Client: My target is a cyanobacterial protein containing a REase AHJR-like domain, and my binder is an antibody Fv. Where do they meet?

Target: MSYHKHQSLLEHRRVLTLAREYRSEGYDVTVYPDAKELPEPLSKCPVDLVARGEDSVIAVEVRTRESLTLKGLEDLRRIAETVKHIPGWVFELVVTNPRKPRNVGSTDV

Starting design: VH: QVQLQQPGAELVRPGASVKLSCKASGYTFTSHRINWFKQRPDQGLEWIGRIFVIDGWAHYNQKFKDKAILTVDRSSSTAYMQLSSLTSEDSAVYYCTRTTKTGTGAHALGYWGQGTSVTVSS VL: DVVMTQTPLSLPVSLGDQASISCRSSQTLLDDDGASFFHWYLQKPGQSPKLLIYKVSNRASGVPDRFSGSGSGTDFTLKISRVEAEDLGVYFCSQAYQNQITFGGGTKLEIK

This is the structural model for those sequences.
């Protein structure tokens, strides 16, 4: 699990609210899927959430600004490239803390 | 016209397995989920699981996770459910279904197969 | 699991009567989109179920306007303003919220 990240509380909360939002749109949502809940190319690329719709599947990663390091961006590129080659799947990055007007690194509570 | 075609009946022995088919026509097979249900006369309708035809992934009711396996064959537009280790409790009518609309309002089941009556007897 | 409880289990009627069927969920379906997953089905004798009402109150294609659905939270109702012979059968409520589908036990609408 060399690409596994530690979840911050902000990231975790956003994952849960995203899950509720996707479910309200009719998606089947798996939060923190195990390797067996992912297609084999993603079995070693953990993602925060998978939303399965009628004709597409969305793999979602949630980050804070603080977790978008050089290493974090490299990990995201690997996940995006992997997903790109899975028919019907798309990758989406969600960055929490978009409500701060001036990019100040305060906790969003 | 959207149709889900199922065989009418299957007679099987206890301990055996059966593979039920659901042949879809009249729509783009990969654009909708297929759900499966069990109906016994005095127990109503039970959801077994659904398969996402786009990627072949299935989500199961916990009650059926060791009983049922859902698969698809995209080249023949056919969904399958395999039931294993059959007992008399598995004697039922089994339906495949498709949702009415893509996207929002999911899980409204507008299209139903005619059902396959499975009888498990010696 | 969300349990759906229908009452009555059997509803004998004369043709032309008004009929009312209740469905109660064991958990609230209150969030803005929770009720979007509440539906009614009719299974006529010898047939598979057919979608009757979706999203609490929307009639499926071909369903006459004598059928109406209402409700919120945990309590949902299906009404038939004037029962016709073609309306006989078993009515099921369902919920499909939270990645699961559960059905009520059914209400048999029959002539008496």
């Amino acid at each position: 699990m060399s690409y596994h990240k530690h979840q911050s509380l902000l990231e975790h909360r956003r994952v849960l609210t995203l899950a509720r939002e996707y479910r309200s749109e009719g998606y089947d949502v798996t939060v923190y899927p195990d390797a067996k809940e992912l297609p084999e190319p993603l079995s070693k690329c953990p993602v925060d959430l998978v939303a399965r719709g009628e004709d597409s599947v969305i793999a979602v990663e949630v980050r804070t600004r603080e977790s978008l390091t050089l290493k974090g961006l490299e990990d995201l590129r690997r996940i995006a490239e992997t997903v790109k080659h899975i028919p019907g799947w798309v990758f989406e990055l969600v960055v929490t803390n978009p409500r701060k007007p001036r990019n100040v690194g305060s906790t969003d509570v | 016209q959207v149709q889900l075609q199922q065989p009418g009946a299957e007679l099987v022995r206890p301990g055996a397995s059966v593979k039920l088919s659901c042949k879809a026509s009249g729509y783009t097979f990969t654009s909708h989920r297929i759900n499966w249900f069990k109906q016994r006369p005095d127990q109503g309708l039970e959801w077994i699981g659904r398969i996402f035809v786009i990627d072949g992934w299935a989500h199961y009711n916990q009650k059926f996770k060791d009983k049922a396996i859902l698969t698809v064959d995209r080249s023949s537009s056919t969904a399958y459910m395999q039931l294993s280790s059959l007992t008399s409790e598995d004697s039922a009518v089994y339906y495949c279904t498709r949702t009415t609309k893509t996207g929002t309002g999911a899980h409204a089941l507008g299209y139903w197969g005619q059902g396959t009556s499975v009888t498990v007897s010696s | 699991d969300v349990v759906m409880t229908q009452t009555p289990l059997s509803l004998p009627v004369s043709l032309g009567d008004q009929a009312s069927i209740s469905c109660r969920s064991s958990q609230t379906l209150l969030d803005d989109d929770g009720a979007s997953f509440f539906h009614w089905y009719l299974q006529k004798p010898g047939q598979s179920p057919k979608l009757l009402i979706y999203k609490v109150s929307n009639r499926a294609s071909g369903v006459p306007d004598r059928f109406s659905g209402s409700g919120s939270g945990t309590d949902f109702t299906l009404k038939i303003s004037r029962v016709e012979a073609e309306d006989l059968g078993v009515y099921f409520c369902s919920q499909a919220y939270q990645n699961q589908i559960t059905f009520g036990g059914g209400t048999k609408l029959e002539i008496k």

Consultant: At a largely acidic patch spanning a helix end, neighboring strands and loops. H:R33 forms salt bridges with D28 and E54, H:R50 with D28, and H:D55 with R52. H: and L: mark the heavy and light chains, each numbered sequentially, and unprefixed residues are the target's. All structures and binding outcomes here are computed, not measured.

Client: Which direction does binding move with H:S31→T, H:R33→L, H:F52→L and L:F37→Y?

Consultant: Sharply downward, by prediction, with no reliable pose. Leucine cannot replace the salt bridges of H:R33 in CDR-H1, a plausible cause. However, H:F52 against D28 and R52, and L:F37 against R23 and S24, change too.

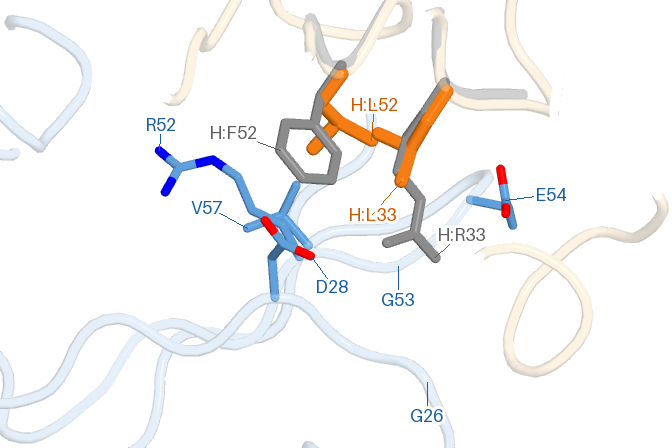
H:R33→L and H:F52→L overlaid on the earlier pose near D28, R52 and E54, with old side chains gray, new ones orange and target residues blue. Each close-up shows one of several predicted models, with close polar atoms joined by dashes; the discussion ignores those that don't recur across predictions.

Client: If we introduced H:T30→V, H:K101→G, H:T104→P and L:Y97→R, should we expect improvement?

Consultant: No, expect a steep decline and no dependable pose. These residues hardly reach the target, so contacts don't explain it. Glycine and proline might reshape CDR-H3.

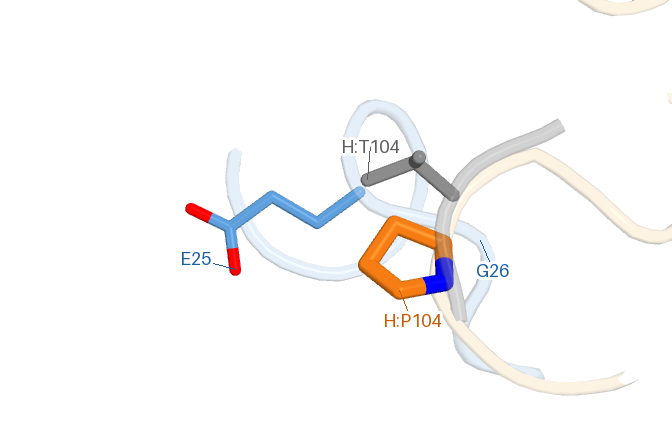
H:T104→P near E25 and G26.

Client: True or false: H:D55→S with H:T99→H makes a weaker binder.

Consultant: True, it is predicted to be much weaker, and its placement is uncertain. H:D55 in CDR-H2 pairs with R52 and hydrogen-bonds to W89, while H:T99 in CDR-H3 hydrogen-bonds to E54. Serine lacks the charge that complements R52, though either mutation could contribute.

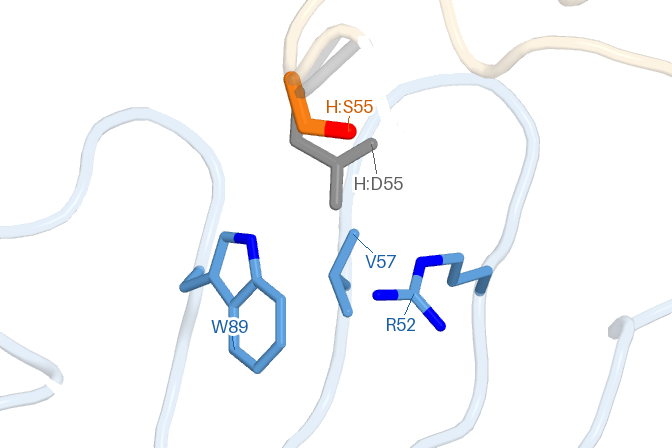
H:D55→S overlaid on the earlier pose near R52 and W89.

Client: Do H:S31→N and H:F52→Q disrupt association?

Consultant: No, predicted association is strongly promoted, making this the current lead. H:N31 rests against D55, which serine only grazed. H:Q52 keeps phenylalanine's contact with R52, leaves D28, and hydrogen-bonds to the G53 and S56 backbone, which a phenyl ring cannot do. H:R33 also gains a bond to the R52 backbone. Together these seem to outweigh the hydrogen bonds lost from H:H59 to D28 and H:T99 to E54.

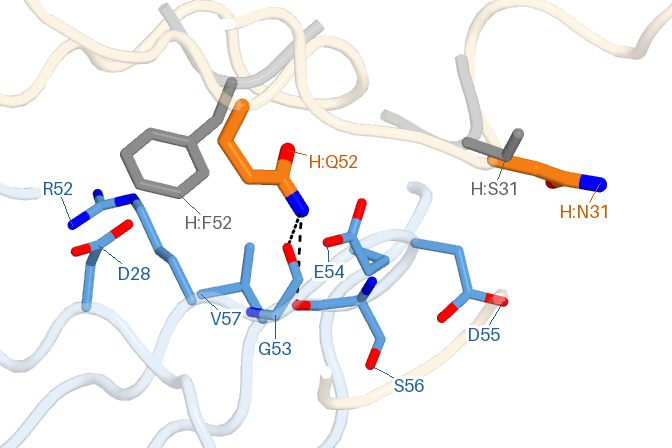
H:F52→Q and H:S31→N beside R52, G53, D55 and S56.

Client: What happens to binding with H:W57→F, H:T99→S, H:T102→N and L:D32→T?

Consultant: It likely goes up, and all four mutations join the current lead. H:F57 lies against E37 and R52 as tryptophan did, so a smaller ring appears sufficient. The others make little or no contact before or after, leaving the gain unexplained.

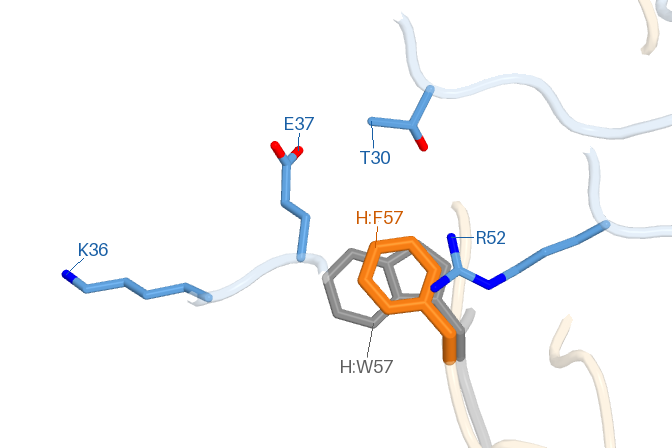
H:W57→F beside E37 and R52.

Client: Do H:D55→E and H:G105→L hurt binding?

Consultant: Yes, predicted binding suffers. The longer glutamate keeps the R52 salt bridge and leans on W89, but neither it nor H:Q52 now packs against R52. H:L105 loses glycine's faint touch on E25 and G26. Reach may matter alongside charge at H:55, although the leucine could be responsible.

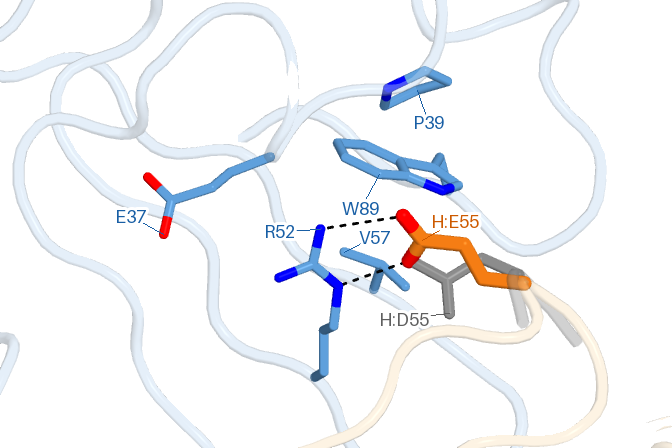
H:D55→E beside R52 and W89.

Client: Which way does binding move with H:T30→A, H:T104→V, L:D31→Y and L:N99→S?

Consultant: Downward, in the model. L:N99 in CDR-L3 hydrogen-bonds to the R23 and Y27 backbone and sits against G26, whereas the shorter serine keeps only the Y27 bond. H:I54 also leaves G88. The heavy-chain mutations preserve their own contacts, and new packing of L:Y31 on S24 apparently cannot compensate.

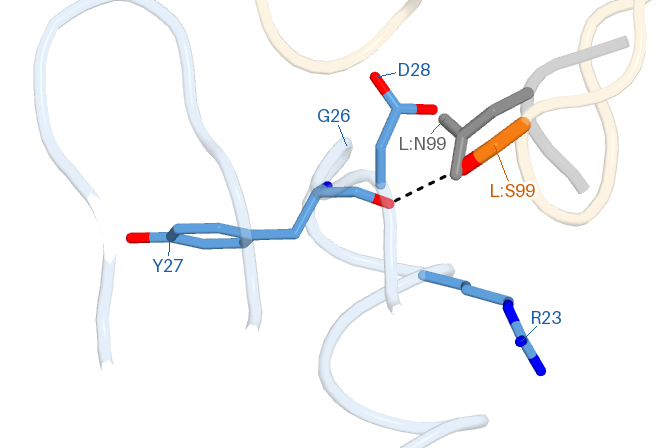
L:N99→S near R23, G26 and Y27.

Client: Should we expect improvement from H:Q52→F, H:I54→V, H:F57→Y and H:S99→G?

Consultant: No, expect a large decline. Phenylalanine regains D28 but gives up glutamine's backbone bonds, and H:R33 loses its bond to the R52 backbone. H:V54 and H:Y57 keep their predecessors' contacts, while H:G99 loses a faint one with E54. This supports glutamine at H:52 without isolating it.

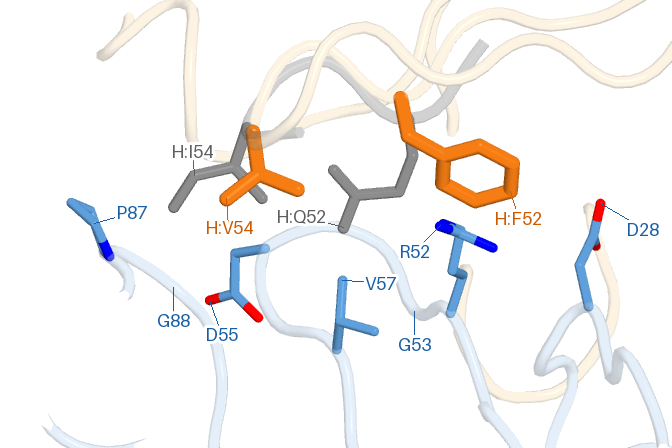
H:Q52→F and H:I54→V near D28, R52, G53 and G88.

Client: True or false: H:T30→N, H:N31→S, H:D55→A and L:N99→V weaken the binder.

Consultant: True, predicted binding falls steeply, and no trustworthy pose emerges. Alanine cannot pair with R52, valine's side chain cannot hydrogen-bond to R23 or Y27, and H:31 reverts to the serine that scarcely reached D55. Any of these could matter.

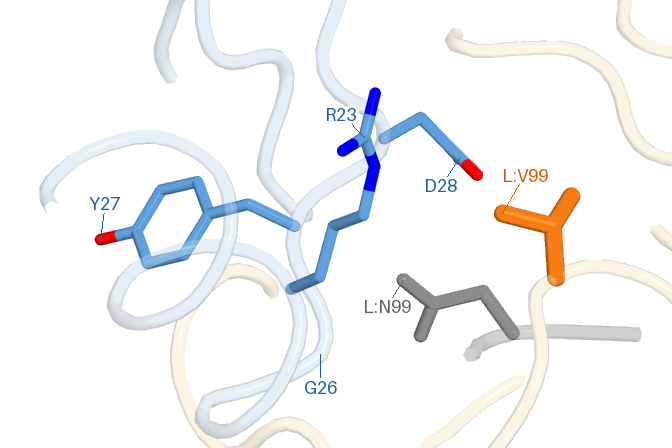
L:N99→V overlaid on the earlier pose near R23, G26 and Y27.

Client: Do H:R33→I, H:I54→V, H:D55→I and H:H59→Y disrupt association?

Consultant: Yes, severely in the prediction, leaving the pose unresolved. Isoleucines replace the charged partners of D28, E54 and R52, which probably matters more than altering the packing of H:I54 on G88 or H:H59 on D28.

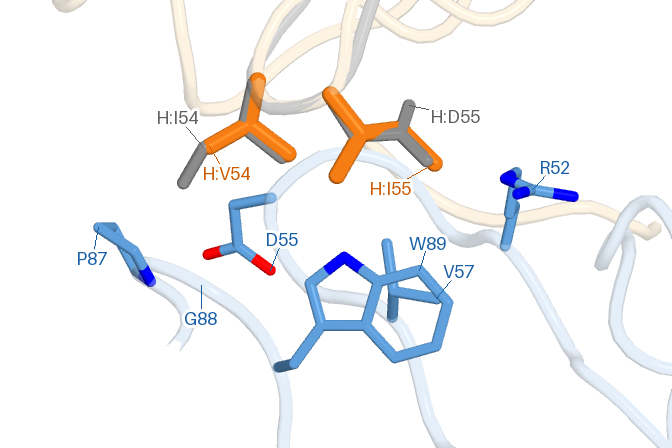
H:D55→I and H:I54→V overlaid on the earlier pose near R52, G88 and W89.

Client: What happens in the H:Q52→R, H:H59→K variant?

Consultant: Binding likely drops a long way, with no settled pose. Positive charge might seem suited to an acidic patch, especially at H:59 beside D28. But H:Q52 lies against R52, so an arginine there may be repelled or crowded.

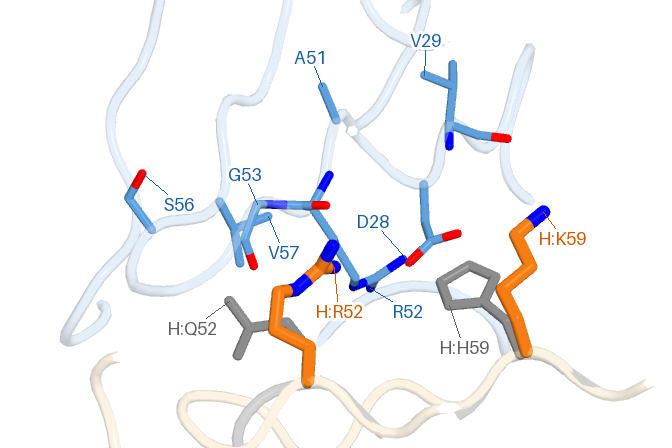
H:Q52→R and H:H59→K overlaid on the earlier pose near D28, R52 and G53.

Client: Do H:H59→N and H:S99→R hurt binding?

Consultant: No, they are predicted to help, and this becomes the current lead. H:N59 stays against D28. H:R99 packs on E54, which serine barely reached, while H:T104 loses that contact. The opposite charges may help, though no salt bridge appears. H:Q52 also gains V57, and H:I54 settles against D55 and S56.

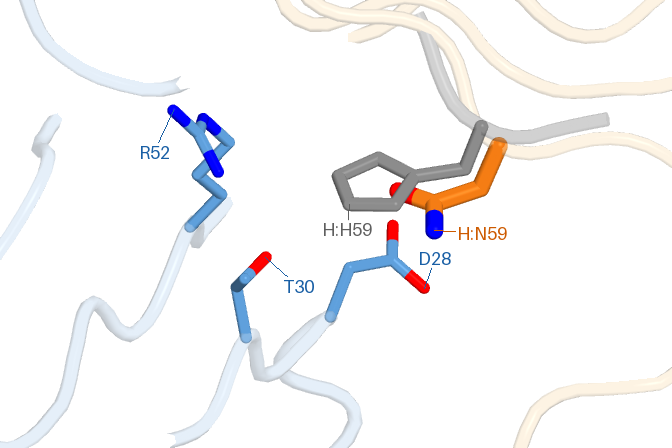
H:H59→N beside D28, T30 and R52.

Client: Which direction does binding take with H:R50→K and H:I54→D?

Consultant: Far downward, by prediction, without a credible pose. Lysine keeps the charge but may not reproduce arginine's pairing with D28. H:I54 nestles against D55, S56, V57 and G88, where aspartate would lose hydrophobic surface and face another acid.

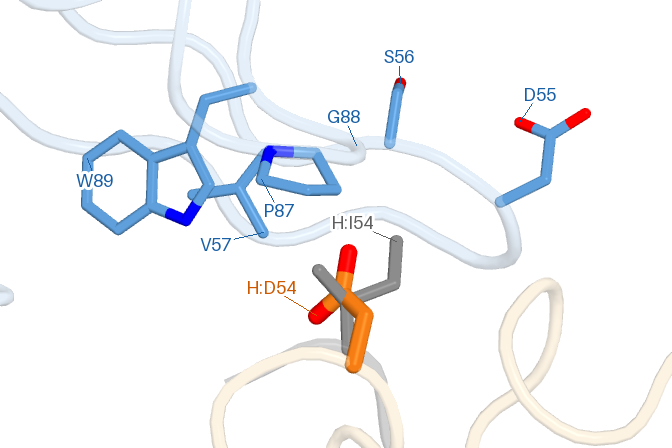
H:I54→D overlaid on the earlier pose near D55, S56, V57 and G88.

Client: If we introduced H:R50→N and H:A106→P, should the binder improve?

Consultant: No, expect a large decline. Short, neutral H:N50 loses the D28 salt bridge. H:P106 presses on G26, which alanine only brushed, while H:R33 loses its G26 bond and its packing on G53 and E54. New contacts elsewhere, including an H:D55 bond to W89, apparently fall short.

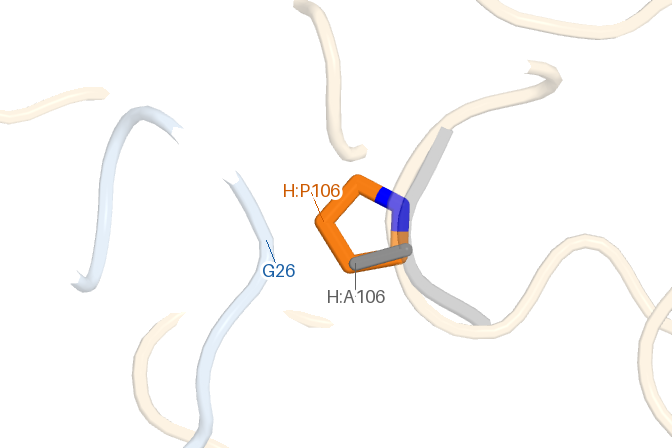
H:A106→P beside G26, with the earlier binder overlaid on the new pose.

Client: True or false: H:N31→V, H:Q52→Y, H:I54→N and H:D55→N make a weaker binder.

Consultant: True, predicted binding is far weaker, with no convincing pose. These mutations replace much of what holds the stretch from R52 to V57. Tyrosine may be too bulky for glutamine's backbone bond to G53, and the asparagines remove hydrophobic packing at H:54 and the charge facing R52 at H:55.

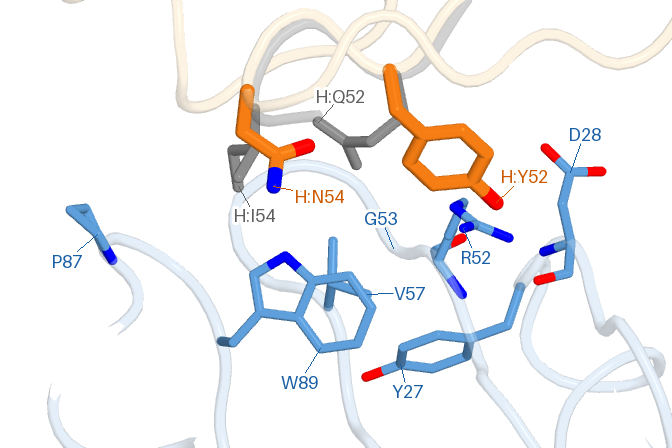
H:I54→N and H:Q52→Y overlaid on the earlier pose near R52, G53 and V57.

Client: Which design is best overall?

Consultant: The one carrying H:S31→N, H:F52→Q, H:W57→F, H:H59→N, H:T99→R (by way of serine), H:T102→N and L:D32→T. Its predicted binding is far better than the starting design's, and its interface is modelled with confidence.

Final design: VH: QVQLQQPGAELVRPGASVKLSCKASGYTFTNHRINWFKQRPDQGLEWIGRIQVIDGFANYNQKFKDKAILTVDRSSSTAYMQLSSLTSEDSAVYYCTRRTKNGTGAHALGYWGQGTSVTVSS VL: DVVMTQTPLSLPVSLGDQASISCRSSQTLLDTDGASFFHWYLQKPGQSPKLLIYKVSNRASGVPDRFSGSGSGTDFTLKISRVEAEDLGVYFCSQAYQNQITFGGGTKLEIK

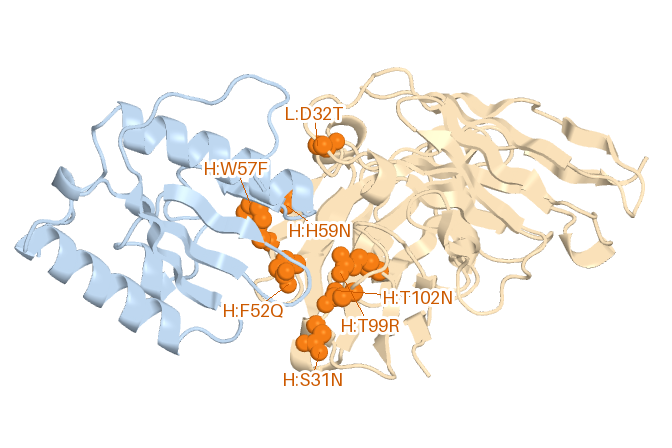
The final complex, with the target pale blue, the binder pale orange and side chains that differ from the start as orange spheres.

Client: What does this target want from a binder?

Consultant: The predictions favor precisely placed charges: arginines at H:33 and H:50 for D28, with H:R33 also holding E54, and aspartate at H:55 for R52. They favor amides that bond to exposed backbone, H:Q52 at G53 and L:N99 at R23 and Y27. Around these sit hydrophobic H:I54 by V57 and G88, aromatic H:F57 by E37 and R52, H:N31 by D55, H:N59 by D28 and H:R99 by E54.

They disfavor neutralizing those charges, an aromatic or arginine at H:52, polar residues at H:54 and prolines in CDR-H3. Since every variant combines mutations, each single-position preference remains an inference.